# Redesigning a minibinder against a MarR-type helix-turn-helix protein

The target was an HTH marR-type domain-containing protein from Alphaproteobacteria, and the sequence used may represent one domain of it. The binder was a 66-residue miniprotein with two helices.

Target sequence: MAFPADTGSSYDLDKQVGFRLRLAMQKHTDIFFKNMDLGLTQAQFATMARLRTTGACSQNQLGRSVGLDTASMVGVIRRLKARKLISIAKNKEDRRRVIIDLTAAGHMLIGNAIEMGTRANEQTLAPLTATQRKQLISLLSLLVASEDDAPEE

Starting binder sequence: MAEILRKIRDDIDEKLEVEMERIIKELKKINDGGEYKKLKKKVEYAYNMAAEKVDRAVEKLIKAAQ

Here is the predicted structure of the unmutated complex.
């Protein structure tokens, strides 16, 4: 026996942004997995892609630029270091900080991985027109922007 | 405390890798064609995700202990 619908004050899950973002991210995660043949998680891929673009940088700068908290960034760096895809050096001006950079192997792997990431991006966005894709990225950027954020690409 | 927790993290990581490699070897005995490649990729991804989660959890514990 079904319960009667509540027509006066019903919470509408389908209109909740958190629900919609979770479903979209779940779908994108599946698509990314299908396309990424080089054993990179999304966080590992984003980290290496950022390093390719910006070059060597501190761990904190890297974490902020890819949206990972400190604990997650420590783990990502540990995984990438274990595969010899990044190098870690102490900052001689502040020994409590480390400088992260891609190794030669890291540069080669991310160069191959970018094609796979691009395919995943295209597949996730396939239901959208070119205009809608630009609108989606712009709106998502607004949702995650902070008052003092600066573009880092 | 942080040193002990990092040692536990490393131990878990080693055990995850050993089990991943064992499972992949068993999969190859069953099928070494295209299906093997797909299954190997799924197993590797699952273990990589698990290792990231363990790393993150241990780092949170270290920070809480400080």
């Amino acid at each position: 026996m079904a319960f009667p619908a509540d027509t006066g004050s019903s919470y509408d899950l389908d209109k909740q942004v958190g629900f919609r973002l979770r479903l979209a991210m779940q779908k994108h995660t599946d698509i990314f997995f299908k396309n990424m043949d080089l054993g990179l998680t999304q966080a590992q891929f984003a980290t290496m892609a950022r390093l390719r673009t910006t070059g060597a940088c501190s761990q904190n700068q890297l974490g902020r630029s890819v949206g990972l908290d400190t604990a997650s960034m420590v783990g990502v760096i540990r995984r990438l270091k274990a595969r010899k895809l990044i190098s870690i050096a102490k900052n001689k001006e502040d020994r409590r900080r480390v400088i992260i950079d891609l190794t030669a192997a890291g540069h080669m792997l991310i160069g191959n991985a970018i094609e796979m990431g691009t395919r995943a991006n295209e597949q996730t966005l396939a239901p959208l027109t070119a205009t809608q894709r630009k609108q989606l990225i712009s709106l998502l950027s607004l949702l995650v922007a902070s008052e003092d954020d600066a573009p880092e690409e | 405390m942080a040193e002990i927790l990092r040692k536990i993290r490393d131990d878990i990581d080693e055990k995850l890798e050993v089990e991943m490699e064992r499972i992949i070897k068993e999969l190859k005995k069953i099928n070494d064609g295209g299906e093997y490649k797909k299954l190997k990729k799924k197993v590797e991804y699952a273990y990589n995700m698990a290792a990231e989660k363990v790393d993150r959890a241990v780092e949170k514990l270290i920070k809480a202990a400080q």

The site on the target combined helices and loops. Helical residues T29, F32 and F33 preceded a loop running from D37 to T41, followed by A43 and Q44. A second segment comprised the loop residue D69 and the helical residues A71, S72, G75, V76, R78, R79 and R83.

Every structure and outcome here came from computation, and none from a laboratory measurement. Each mutant was built from the best design so far, called the template, and compared with it. Replacements always refer to the binder.

## The two binder helices

The first mutant, D13T/E52R/E59D/K60M, underperformed the starting design in silico. Neither protein could be placed reliably on the target, so there were no contacts to explain the difference. The starting design remained the template.

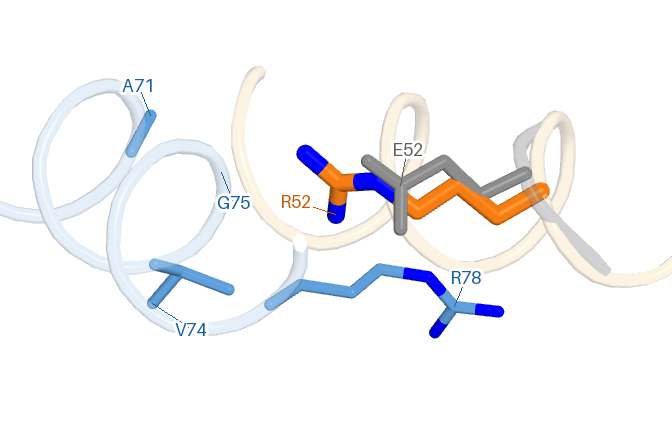
E52R near target A71, V74, G75 and R78, with the old binder laid onto the new pose; the old side chain is gray, the new one orange and the target residues blue. Dashes in these pictures mark polar contacts in a single prediction; the discussion ignores those that don't recur across predictions.

R9Y/D13E/A51L/E52A was expected to hurt binding. The binding mode again stayed uncertain, and the loss could not be assigned to any one replacement. All four were discarded.

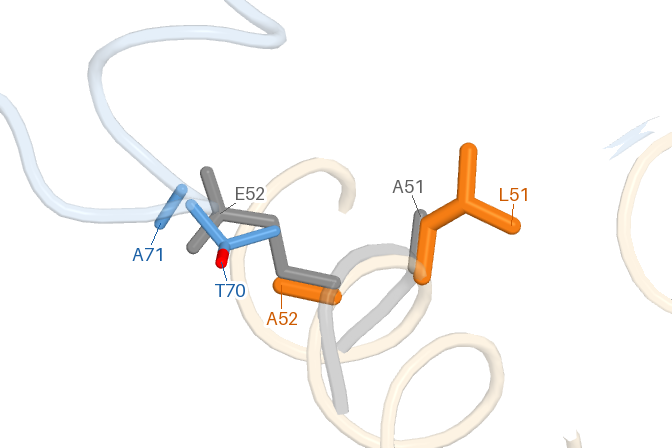
E52A and A51L near target T70 and A71, with the old binder laid onto the new pose.

With K60F, in helix 2, predicted affinity increased. The binder now took up a defined position on the target, although F60 itself made no lasting contact there. Exchanging a charged side chain for an aromatic one may have acted indirectly, but the contacts did not show how. This mutant became the template.

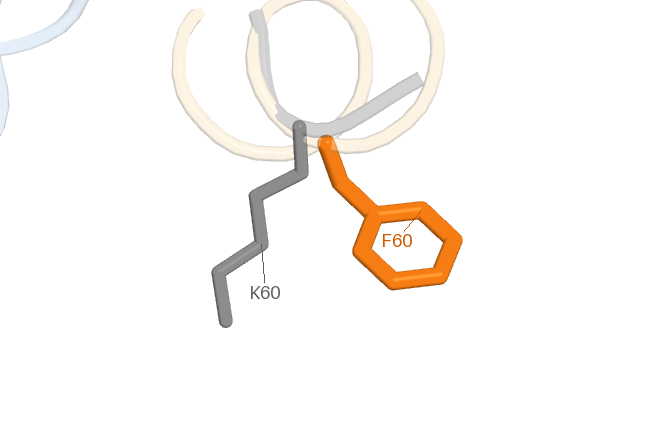
K60F, with the old binder laid onto the new pose and no target residue near enough to draw.

## Around target R79, F33 and T41

D55R was predicted to destabilize the complex severely. In the template, D55 of helix 2 formed a salt bridge with target R79, whereas the mutant had no dependable binding mode. The charge reversal probably turned an attraction into a repulsion between arginines.

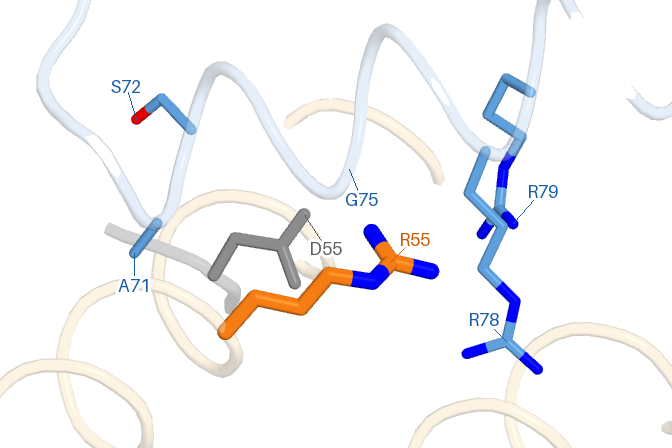
D55R with target A71, S72, G75, R78 and R79.

Predicted affinity decreased with K42F. Binder K42, in helix 2, had rested against target F33, and with phenylalanine in its place the binder's position became uncertain. Lysine has a flexible hydrocarbon stem that can lie along an aromatic ring, and a rigid second ring may have been unable to reproduce that fit.

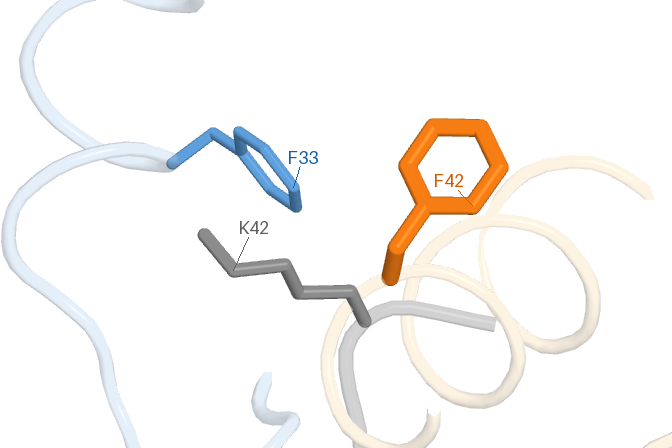
K42F beside target F33.

The D13E mutant underperformed the template in silico. D13 had reached from binder helix 1 to form a salt bridge with target R79, but E13 left the complex without a clear arrangement. Because glutamate keeps the charge and adds only a methylene group, the result suggested that this ion pair depended on geometry as well as charge.

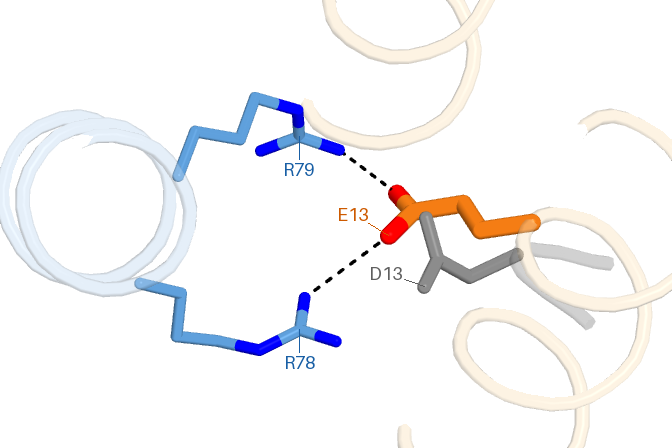
D13E beside target R78 and R79.

E52R, this time alone, was expected to hurt binding greatly. Binder E52 had lain against target T41 and hydrogen-bonded to it, and the mutant could not be placed with confidence. A carboxylate accepts hydrogen bonds, whereas the arginine side chain donates them. Arginine also brought positive charge toward an arginine-rich site, and either difference could have contributed.

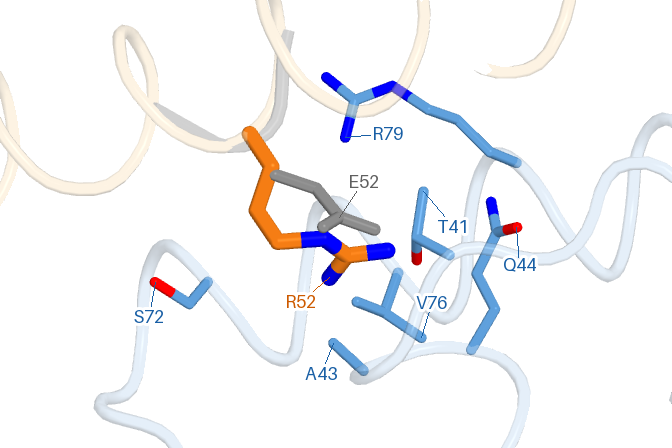
E52R laid onto the template's pose, with target T41, Q44, S72 and R79 among the surrounding residues.

For D13Y/M49Q/E52G/D55S, predicted affinity decreased sharply. The replacements removed both aspartates paired with target R79, the glutamate bonded to target T41, and a methionine that only grazed that threonine. No reliable complex remained. The loss of three acidic contacts was a plausible cause, though their shares could not be separated. The template still carried K60F alone.

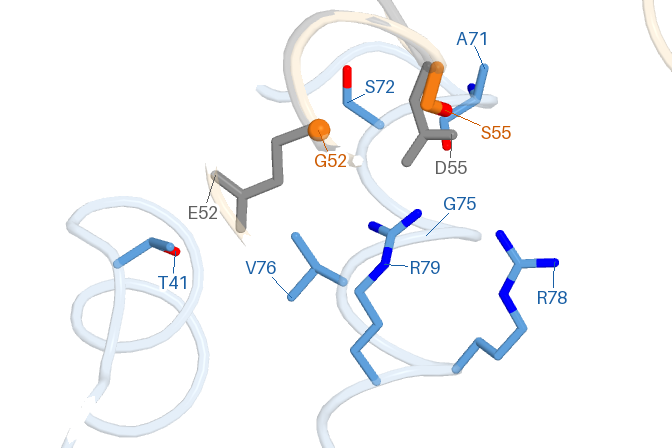
D55S and E52G laid onto the template's pose, near target residues including T41, S72 and R79.

## Along the target loop from D37 to T41

E44I was predicted to stabilize the complex. Binder E44 had no persistent partner, and I44 only brushed target G39. Farther along helix 2, binder E59 gained a hydrogen bond to the backbone of target A71. A nonpolar side chain may have suited the edge of the loop better than a carboxylate, although so light a contact offered only a partial explanation. E44I joined K60F in the template.

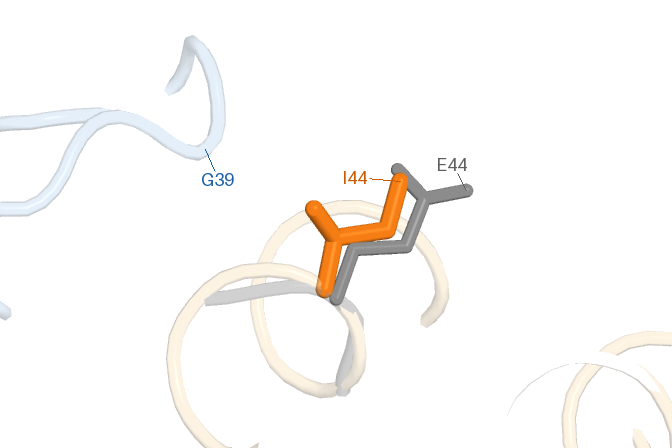
E44I beside target G39.

D10Y/K41I/Y45R/D55F underperformed the new template in silico by a wide margin. Binder D10 had no regular contact, but K41 had rested on target D37 and L38, and Y45 on target F32, F33, L40 and T41. Binder D55 had touched target A71 and S72 while pairing with R79. The mutant lacked a defined binding mode, perhaps because it gave up aromatic packing and a salt bridge together.

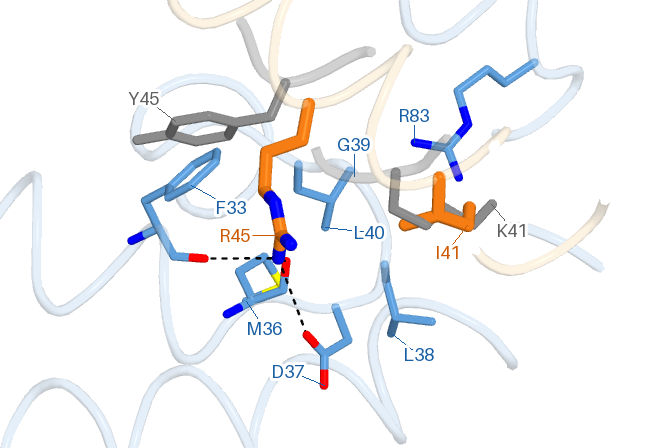
Y45R and K41I with target F33, the stretch from M36 to L40, and R83.

The combination D10L/K41E/Y45W/E59P was expected to hurt binding. Binder position 10 still had no steady partner, and E41 merely skimmed target D37, L38, G39 and R83, where lysine had packed against the loop. W45 kept target F33 and T41, exchanged F32 for T29, and hydrogen-bonded to the backbone of target L40.

Binder P59 still touched target A71 but lost the hydrogen bond to it and the contact with target D69, while binder D55 lost its contact with A71. Proline lacks the amide hydrogen used in helical bonding and may have distorted helix 2, but looser packing at the loop was also a possible cause. None of the four was kept.

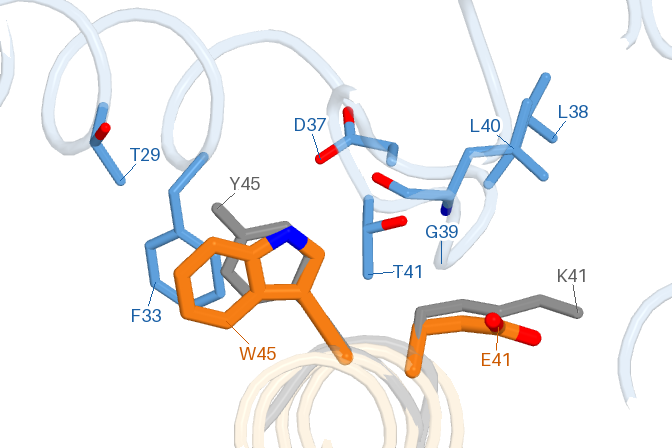
Y45W and K41E with target T29, F33 and the loop from D37 to T41.

## Helix 2 across the two target loops

R56H was predicted to destabilize the complex. Binder R56 had formed a salt bridge with target D69, whereas the shorter, mostly neutral histidine sat against target A71 and S72. Binder D55 shifted from those two residues to target G75, and binder K42 lost target F33. Meanwhile, binder N48 gained a hydrogen bond to the backbone of target G39, and binder E52 met target Q44. With gains and losses so widely spread, the contacts did not single out a cause.

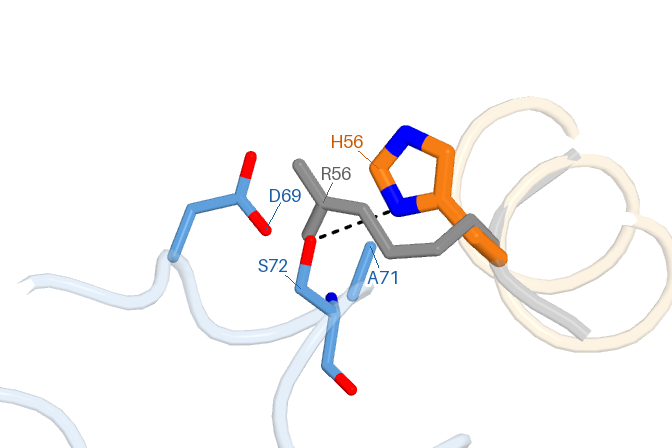
R56H with target D69, A71 and S72, the old binder laid onto the new pose.

With K41F, predicted affinity increased greatly. Binder K41 had packed against target D37 and L38, but its positive charge lay close to target R83. Phenylalanine kept those loop contacts, extended them to target G39 and carried no charge. The gain probably reflected broader packing together with relief of repulsion, and it came despite the loss of the hydrogen bond from binder E59 to target A71.

Isoleucine and glutamate had also removed the positive charge here, but only alongside other replacements, so their own effects remained unknown. K41F was carried forward with E44I and K60F.

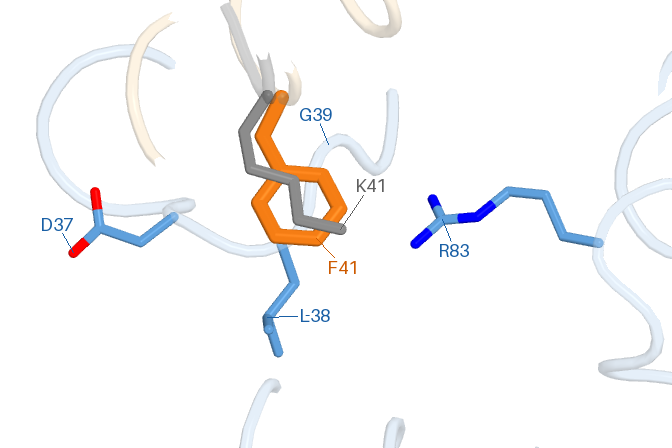
K41F with target D37, L38, G39 and R83.

N48W/M49Y/A51E/D55M was expected to hurt binding severely. In the template, binder N48 lightly touched target G39, T41, Q44 and R79, and M49 lay on target T41. Binder A51 packed against target R79, the salt-bridge partner of binder D55. The mutant could not be positioned reliably. Larger side chains at 48 and 51 may have crowded the interface, and methionine could not replace the ion pair, but these effects were not isolated.

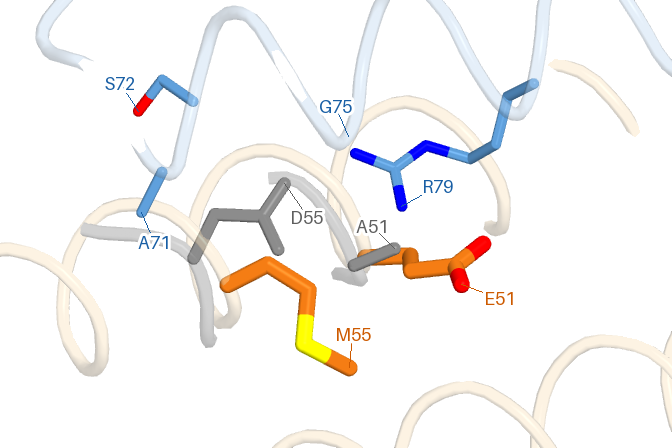
D55M and A51E laid onto the template's pose, with target A71, S72, G75 and R79.

I30K/V43A/M49Y/R56E outperformed the template in silico. Binder positions 30 and 43 had no consistent contact before or after. Y49 only grazed target T29 and T41, where methionine had packed against T41, and E56 gave up the salt bridge to target D69 for a faint contact with target S72. Binder D55 also lost its packing on target A71 and S72, as did binder E59 on target D69.

The gains appeared at unchanged positions. Binder I44 now lay against target R83, binder Y47 lay against target R79, and binder N48 hydrogen-bonded to target Q44. The helix may have settled into a more favorable position, though no single replacement could be credited. All four entered the template.

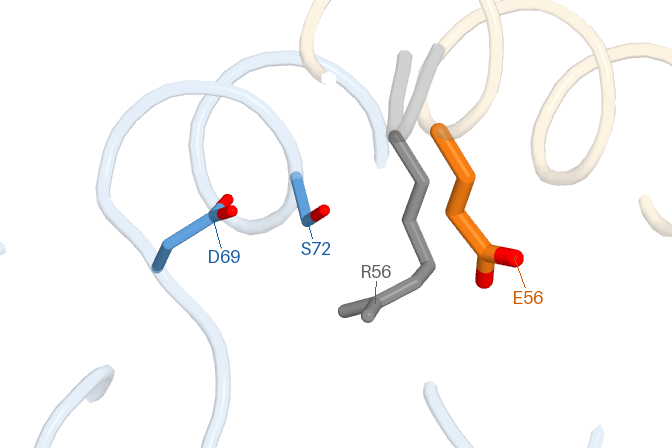
R56E with target D69 and S72.

E59S left predicted affinity about the same. Binder E59 had rested on target A71, and serine instead formed a hydrogen bond with target D69. One contact apparently made up for the other, and the template kept its glutamate.

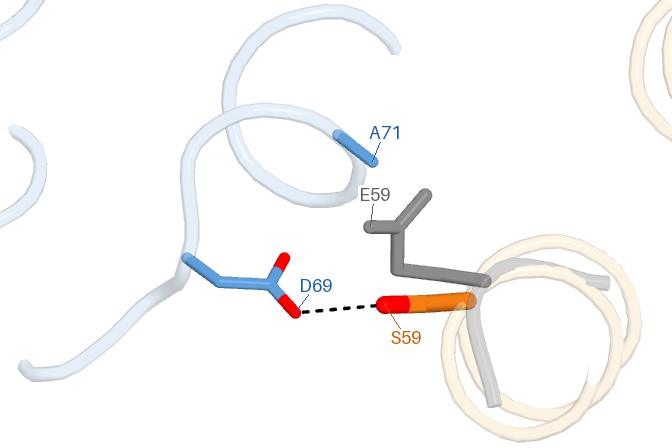
E59S with target D69 and A71.

## The binder loop and the target arginines

The N31F mutant performed on a par with the template in silico. Position 31 lay in the loop joining the binder helices, and neither side chain engaged the target consistently. An aromatic ring with no partner presumably had little to add, and it was not adopted.

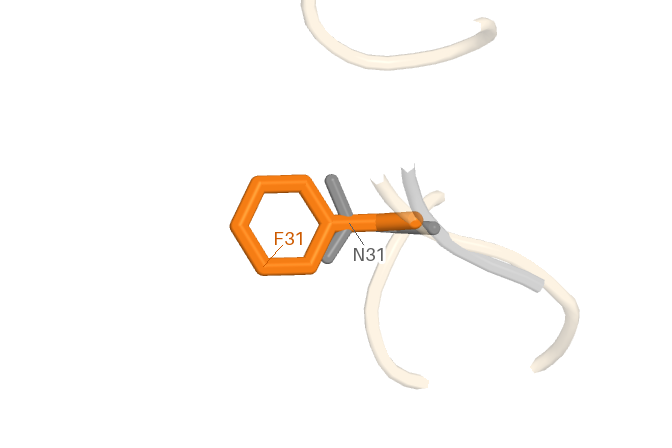
N31F, with no target residue near enough to draw.

Y47W was predicted to destabilize the complex strongly. Binder Y47, in helix 2, had packed against target R79, but tryptophan made no sustained contact, and the hydrogen bond from binder N48 to target Q44 disappeared too. Although both rings can interact favorably with arginine, the larger indole probably could not take up the same position. Tyrosine was retained.

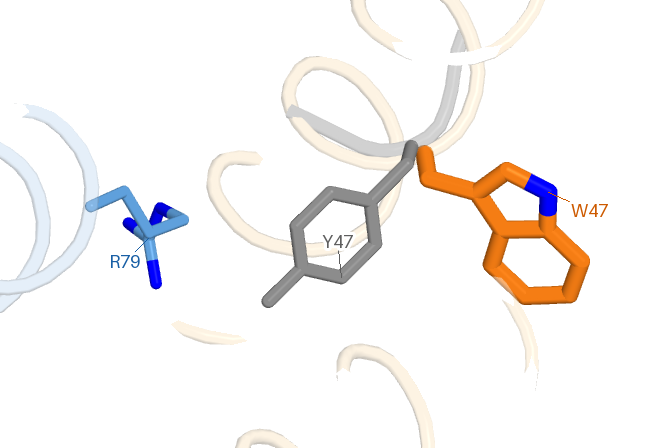
Y47W beside target R79.

With D13Y, predicted affinity decreased steeply. In this template, binder D13 formed salt bridges with both target R78 and R79, whereas tyrosine made only glancing contact with them. Together with the earlier D13E result, this suggested that the position needed a side chain both short and negatively charged. The template was unchanged.

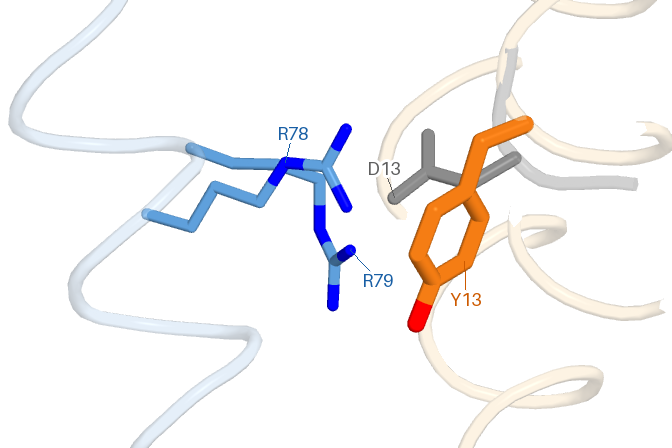
D13Y beside target R78 and R79.

## The interface as a whole

The best design was I30K/K41F/V43A/E44I/M49Y/R56E/K60F. It far outperformed the starting design in silico and had a confidently predicted interface.

Final binder sequence: MAEILRKIRDDIDEKLEVEMERIIKELKKKNDGGEYKKLKFKAIYAYNYAAEKVDEAVEFLIKAAQ

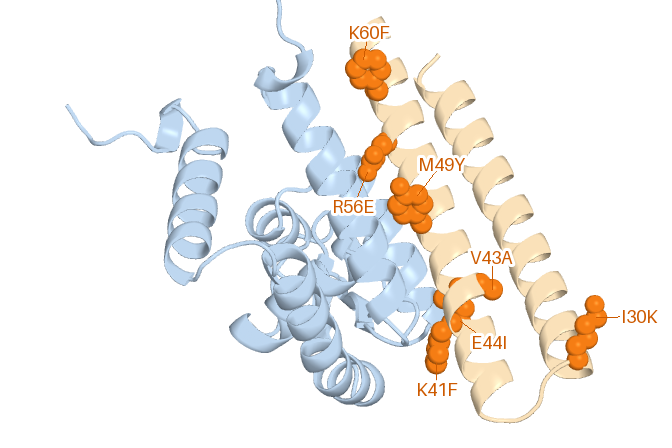
The final complex, with the target in pale blue, the binder in pale orange and the side chains that differ from the start as orange spheres.

The predictions favored a binder that met the target's arginines with acids and close packing. Binder D13 paired with target R78 and R79, and binder D55 with R79, while binder Y47 and the small A51 lay against that same arginine. Single replacements supported aspartate over glutamate or tyrosine at 13, aspartate over arginine at 55, and tyrosine over tryptophan at 47. In the middle of the interface, binder E52 and N48 supplied hydrogen bonds to target T41 and Q44, respectively.

Near the target loop from D37 to T41, the predictions favored uncharged packing, with phenylalanine at binder position 41 on the loop and isoleucine at 44 against target R83. Binder Y45 spanned the loop and target F33, though it was never varied alone, and lysine was preferred to phenylalanine at binder position 42. At the other end, binder position 59 tolerated glutamate or serine, and binder K63 formed an untested salt bridge with target D69.

The changes to avoid, on this computed evidence, were arginine at binder positions 52 and 55, a positive charge at 41 beside target R83, and enlargement of D13 or Y47, even with a chemically similar side chain.